User: The target is an SCP2 domain-containing protein from Pseudomonadota, and the binder is a 92-residue minibinder.

Target: MPSATDLIQQLPTAFDAAAAAGTECTIQFNVSEPMHLLIRNGHCEAKRGSAASPDVSLTMDDADFVALMTGELNGMSAFMTGKLTVDGDLMLAQRLTQWFEAGKLG

Starting design: DSAGERARRAALRAALAQAKEDYQFKKDFIKQAKRELKEMEEEWRKNGKRMSREERREHKQDYRHVLNAYKQVLRQKKIIKRKIKRLKRQLR

A model of the two together, with the target as the first chain:
Amino acid sequence: MPSATDLIQQLPTAFDAAAAAGTECTIQFNVSEPMHLLIRNGHCEAKRGSAASPDVSLTMDDADFVALMTGELNGMSAFMTGKLTVDGDLMLAQRLTQWFEAGKLG
Amino acid sequence: DSAGERARRAALRAALAQAKEDYQFKKDFIKQAKRELKEMEEEWRKNGKRMSREERREHKQDYRHVLNAYKQVLRQKKIIKRKIKRLKRQLR
Repeated sequence: MPSATDLIQQLPTAFDAAAAAGTECTIQFNVSEPMHLLIRNGHCEAKRGSAASPDVSLTMDDADFVALMTGELNGMSAFMTGKLTVDGDLMLAQRLTQWFEAGKLG
Repeated sequence: DSAGERARRAALRAALAQAKEDYQFKKDFIKQAKRELKEMEEEWRKNGKRMSREERREHKQDYRHVLNAYKQVLRQKKIIKRKIKRLKRQLR
């Protein structure tokens, strides 16, 4: 089983620049080892630690995060049931799974 | 120049389309959350006294999660509506 950290580090290689066209944002993942993504000019970079001013912060258990990113857990359902806490732009959180090819994760 | 102006207006139209999609998503979410809250309120009213202490705690916790999500999305809907109005003015 890939860890949440492993999946986040894989995100840049699975990134679909066309799906994220025109988006520039910072996404914070508050999993067991916090990490964040920088998305700019069709480029995606994963970094360890907390971003100073993320556009959205996602907080969830590692197992739930893995399930979310592999398509096994629905994001809206996770948000409504408290498995996923979102601070910031919910629409960015909704689109996150659309920007990354799930078959290449995990 | 003319190419620069076309690019600027194309970016504004794309941003507006995305904001409208976001607004519709938030409207649909709010409708769903309202239904969930009403169903949970009815379940509590109908069966709350027959629930165990743990069942009551879990029910209250689930309700609070949906209520918080509802309130959060309602605030975000107001923000995106203002963004839509601003984008429309910039395109006139």

How does the design sit?

Reply: Two helices cover a methionine-rich patch. From the first, binder Phe25 and Phe29 together contact target Met76, Phe79, Met80, Leu90 and Met91, while binder Gln18 meets target Arg95. From the second, binder Val66 touches target Met80, and binder Ala69, Gln72 and Val73 gather around target Phe79. All structures and outcomes here are computed, with none measured.

User: What do A69M and Q72W do in the first trial?

Reply: The pair is computed to be unfavorable. Both original residues contact target Phe79, and binder Gln72 hydrogen-bonds to the backbone of target Val86. The variant cannot be placed reliably, perhaps because the larger side chains crowd this surface. The starting design remains the baseline.

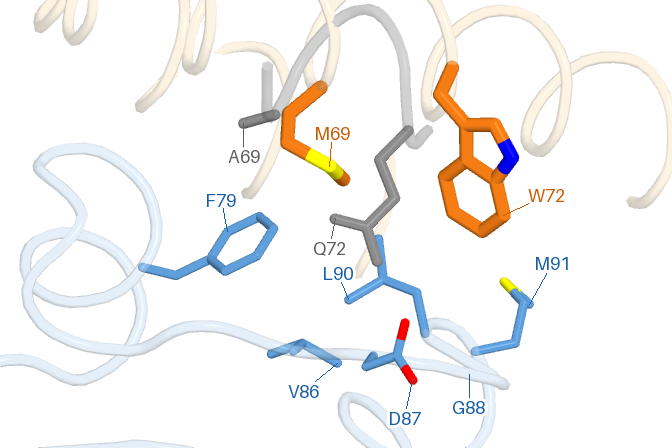
A69M and Q72W near target Phe79 and Val86, with old side chains gray, new ones orange and target residues blue. The close-ups each come from a single predicted structure, whose polar contacts are dashed; the discussion ignores those that don't recur across predictions.

User: And V73A?

Reply: Predicted affinity is lower. Binder Val73 rests against target Phe79, and with alanine the binding arrangement becomes uncertain. This version of the binder may depend on that hydrophobic contact.

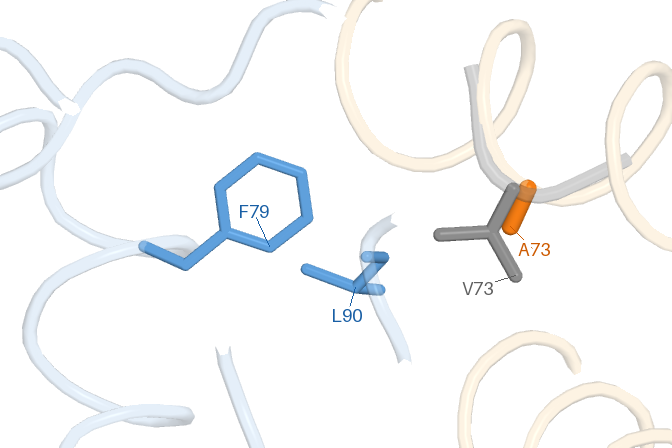
V73A laid onto the earlier design's pose, beside target Phe79 and Leu90.

User: What about K26L?

Reply: This is a far better predicted binder and becomes the baseline. Binder Lys26, in the first helix, only grazes target Asp89 and Met91, whereas leucine settles against that methionine, plausibly a better match for its nonpolar side chain. Elsewhere, binder Asp22 loses its close approach to the similarly charged target Asp89, and binder Ala69 gains contact with target Met80. Binder Gln76 trades its hydrogen bonds to the target backbone for packing against target Leu90.

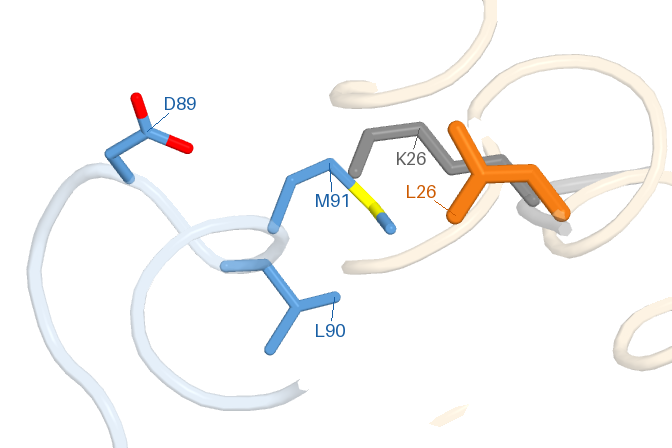
K26L beside target Asp89, Leu90 and Met91.

User: How do D22I and A69R fare?

Reply: Predicted affinity is much lower. In the baseline, binder Asp22 touches target Met91 and forms a salt bridge with target Arg95, while binder Ala69 lies against target Phe79 and Met80. No dependable arrangement emerges for the variant. Isoleucine cannot form the bridge and arginine may be too bulky, so either could be responsible.

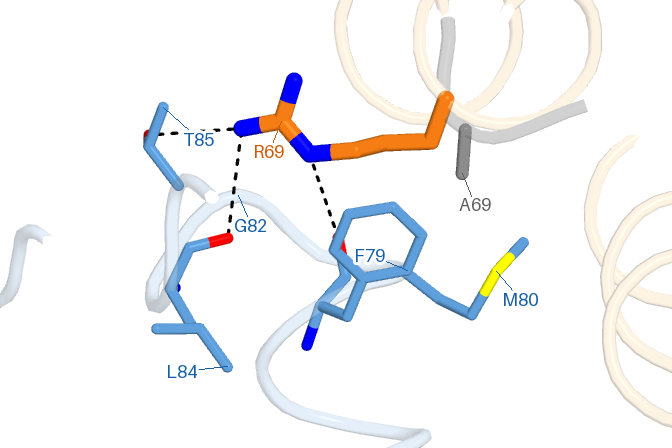
A69R near target Phe79 and Met80.

User: What happens with Q76L and I80R?

Reply: Together they are computed to be strongly unfavorable. Binder Gln76 contacts target Leu90 and Met91, and leucine keeps only the former. Binder position 80, also in the second helix, skims target Met91 with either side chain. Binder Ala69 also loses target Met80. Reduced packing or added positive charge near target Arg95 might contribute.

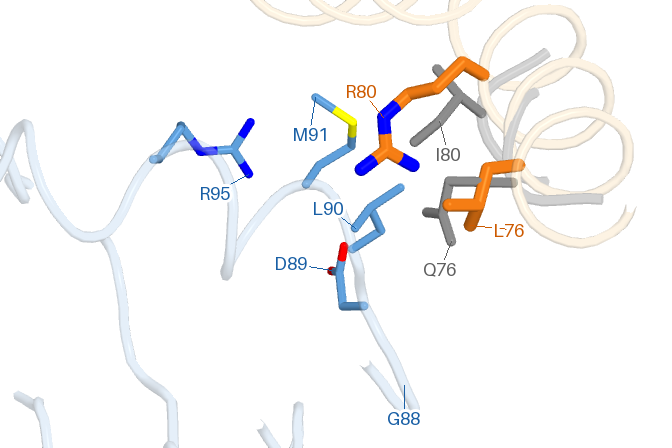
Q76L and I80R near target Leu90, Met91 and Arg95.

User: And E36K with V73R?

Reply: The variant is a much poorer predicted binder. Binder position 36 stays at the fringe of target Met80, while position 73 switches from target Phe79 to Leu90. Binder His65 loses its packing with target Thr81 and Gly82, and binder Ala69 loses target Met80. A long, charged arginine in this nonpolar patch may displace the second helix, though the trial does not isolate it.

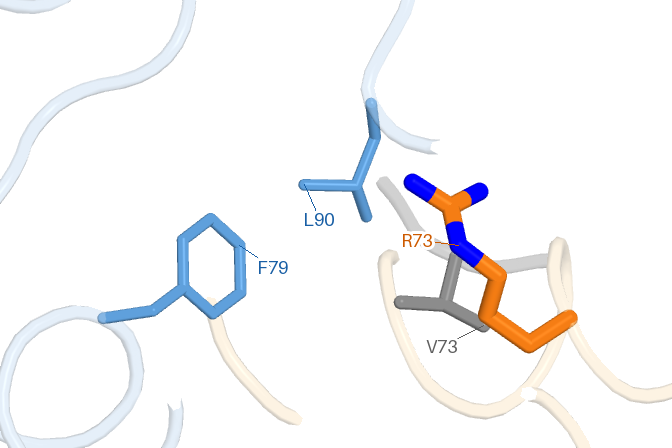
V73R beside target Phe79 and Leu90.

User: What about V66D with Q76L?

Reply: Predicted affinity is far lower. Binder Asp66 keeps valine's contact with target Met80 and adds a hydrogen bond between their backbones, while binder Leu76 retains target Leu90 and Met91. However, binder Gln72 loses its hydrogen bond to target Val86. Placing a charge against methionine may be costly, but Q76L is shared with another unfavorable pair and is also suspect.

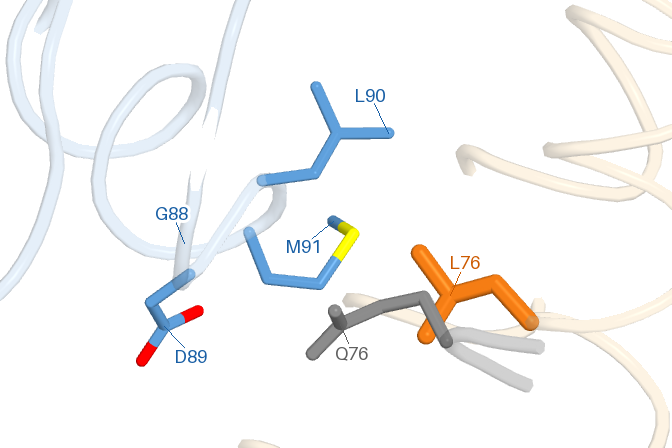
Q76L beside target Leu90 and Met91.

User: What do H65T and A69Y do?

Reply: They are computed to be highly unfavorable. Binder His65 lies against target Thr81 and Gly82, which the shorter threonine hardly reaches. Binder Tyr69 keeps target Phe79 and hydrogen-bonds to the backbone of target Leu84, but gives up alanine's contact with target Met80. The new bond apparently cannot offset the lost fit.

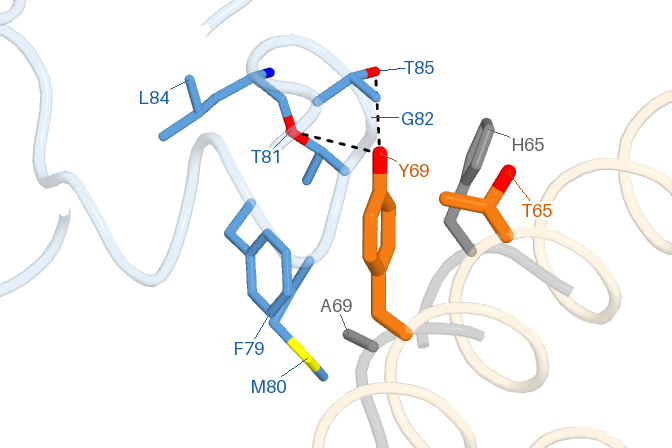
H65T and A69Y near target Phe79, Thr81, Gly82 and Leu84.

User: And G4A with K88E?

Reply: Predicted affinity is about the same, so the baseline stays. These positions lie near the two ends of the binder chain, and neither makes lasting contact with the target before or after.

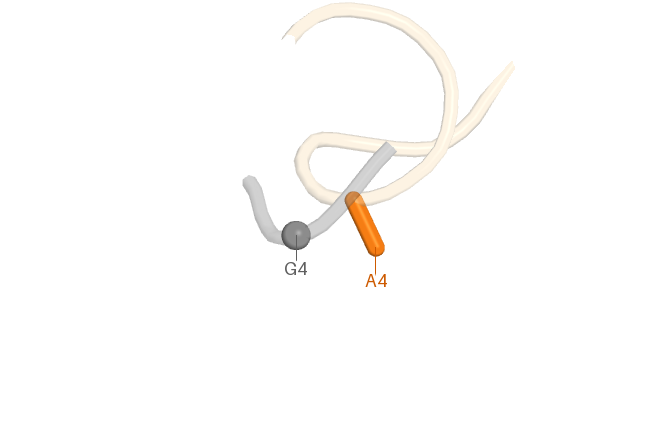
G4A, with no target residue close enough to draw.

User: How about V66A with V73A?

Reply: This pair gives a better predicted binder and is carried forward alongside K26L. Binder position 66 exchanges packing against target Met80 for a hydrogen bond between their backbones. Binder position 73 leaves target Phe79 and just brushes target Leu90, while binder Ala33 gains contact with target Met80. Smaller side chains may let the helices settle closer. Since V73A alone is unfavorable in the starting design, either V66A outweighs its cost or its effect depends on the surrounding sequence.

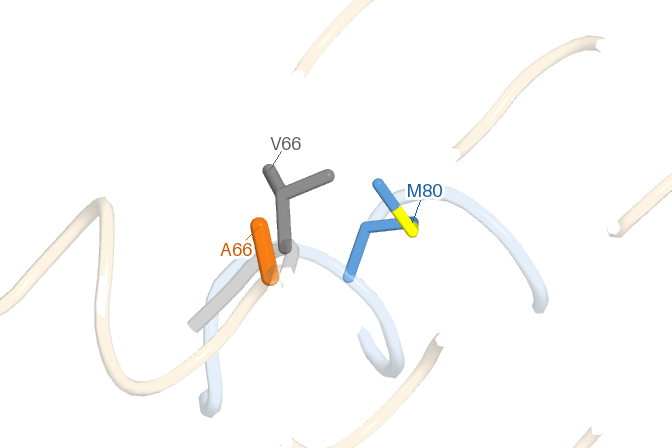
V66A beside target Met80.

User: What follows from Q18V and A73G?

Reply: Predicted affinity is lower than for the new baseline. Binder Gln18 lies along target Arg95, which valine scarcely reaches. Binder position 73 stays marginal to target Leu90, but glycine generally destabilizes helices. Either effect could explain the decline.

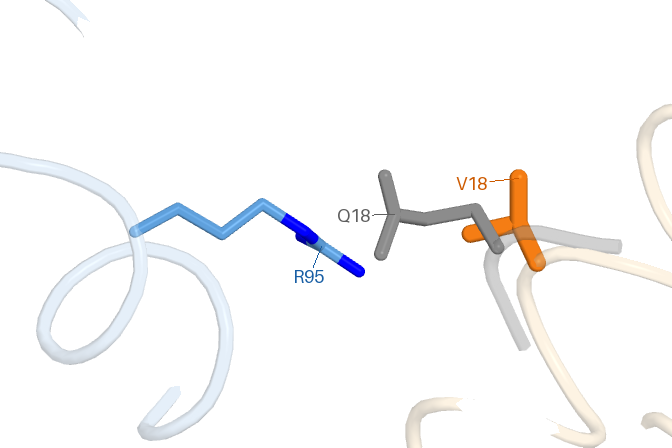
Q18V beside target Arg95.

User: What does A69Y do alone?

Reply: It makes a much poorer predicted binder. Binder Ala69 fits against target Phe79 and Met80, whereas the tyrosine variant has no reliable placement. This trial isolates the change and suggests that there is too little room for a large ring.

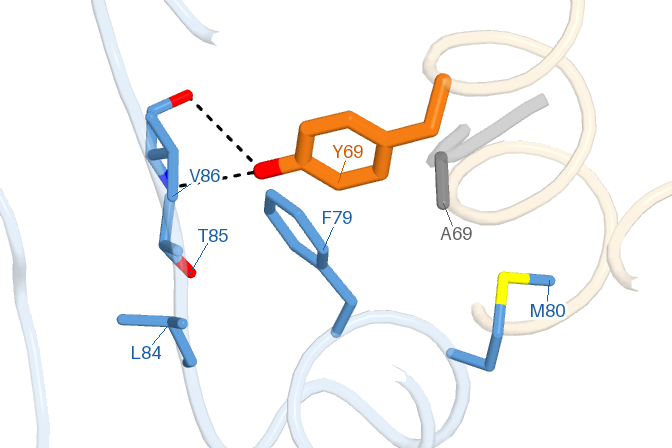
A69Y near target Phe79 and Met80.

User: And E36A?

Reply: The change is computed to be roughly neutral and is not kept. Binder Glu36 contacts target Met80 in this baseline, and alanine largely gives that up, so the contact seems to contribute little.

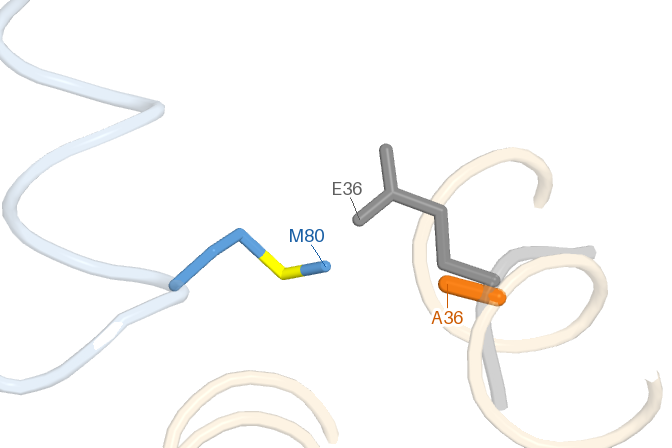
E36A beside target Met80.

User: What about Y23L with R56Q?

Reply: Predicted affinity is essentially unchanged, and the baseline stays. Neither binder position, one in each helix, consistently engages the target with either side chain. Binder Gln76 gains contact with target Met91, without evident benefit.

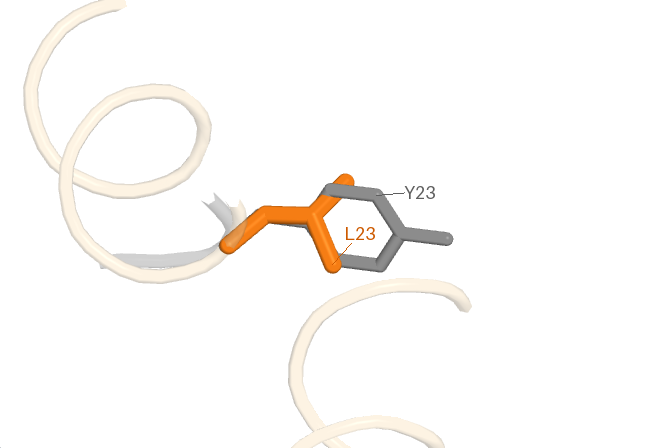
Y23L, with no target residue near enough to show.

User: And Y23L with F25I?

Reply: This is a comparable predicted binder, and neither change is kept. Binder position 23 remains off the interface. Binder Ile25 preserves phenylalanine's contacts with target Met91 and Gln94 but loses target Met76, while binder Gln76 and Ile80 gain target Met91. Those gains may compensate, and an aromatic ring appears dispensable here.

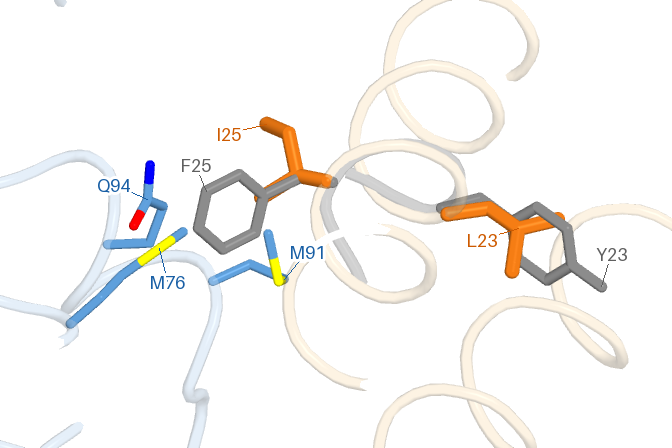
F25I and Y23L, with target Met76, Met91 and Gln94.

User: How do H65L and A69M fare?

Reply: They are computed to be very unfavorable. Binder His65 and Ala69 cover the target stretch from Phe79 to Gly82, and replacing both leaves the binder's placement uncertain. Crowding at binder position 69 would fit the earlier trials, though losing the histidine may also matter.

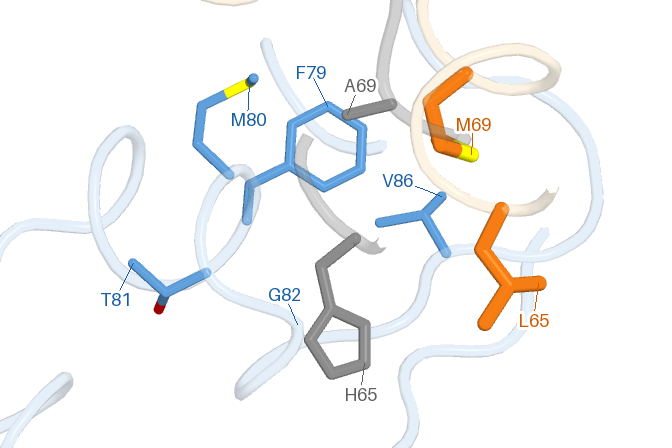
H65L and A69M near target Phe79, Met80, Thr81 and Gly82.

User: Which design is best overall?

Reply: The one carrying K26L, V66A and V73A, which has a confidently modelled interface and far higher predicted affinity than the start.

Final design: DSAGERARRAALRAALAQAKEDYQFLKDFIKQAKRELKEMEEEWRKNGKRMSREERREHKQDYRHALNAYKQALRQKKIIKRKIKRLKRQLR

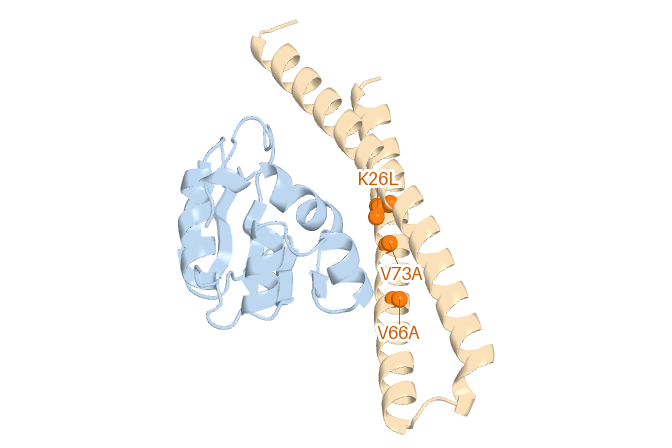
The final complex, with the target pale blue, the binder pale orange and side chains that differ from the start as orange spheres.

User: What does this target want from a binder?

Reply: The predictions favor nonpolar side chains from the first helix against the target's methionines. The clearest evidence is for binder Leu26 against target Met91. Binder position 25 accepts phenylalanine or isoleucine, and binder Phe29, never varied, spans target Met76, Phe79 and Met80. At the polar edge, they favor keeping binder Gln18 and Asp22 beside target Arg95.

On the second helix, they favor small residues facing target Phe79 and Met80: alanine at binder position 69, and alanines at 66 and 73 together. Around these, binder His65, Gln72 and Gln76 appear worth keeping, although their evidence, like that for binder Gln18 and Asp22, comes only from paired changes.

The predictions argue most consistently against bulk at binder position 69 and, more tentatively, against charge at 66 or 73, glycine at 73 and leucine at 76. The changes tried away from the interface make little predicted difference.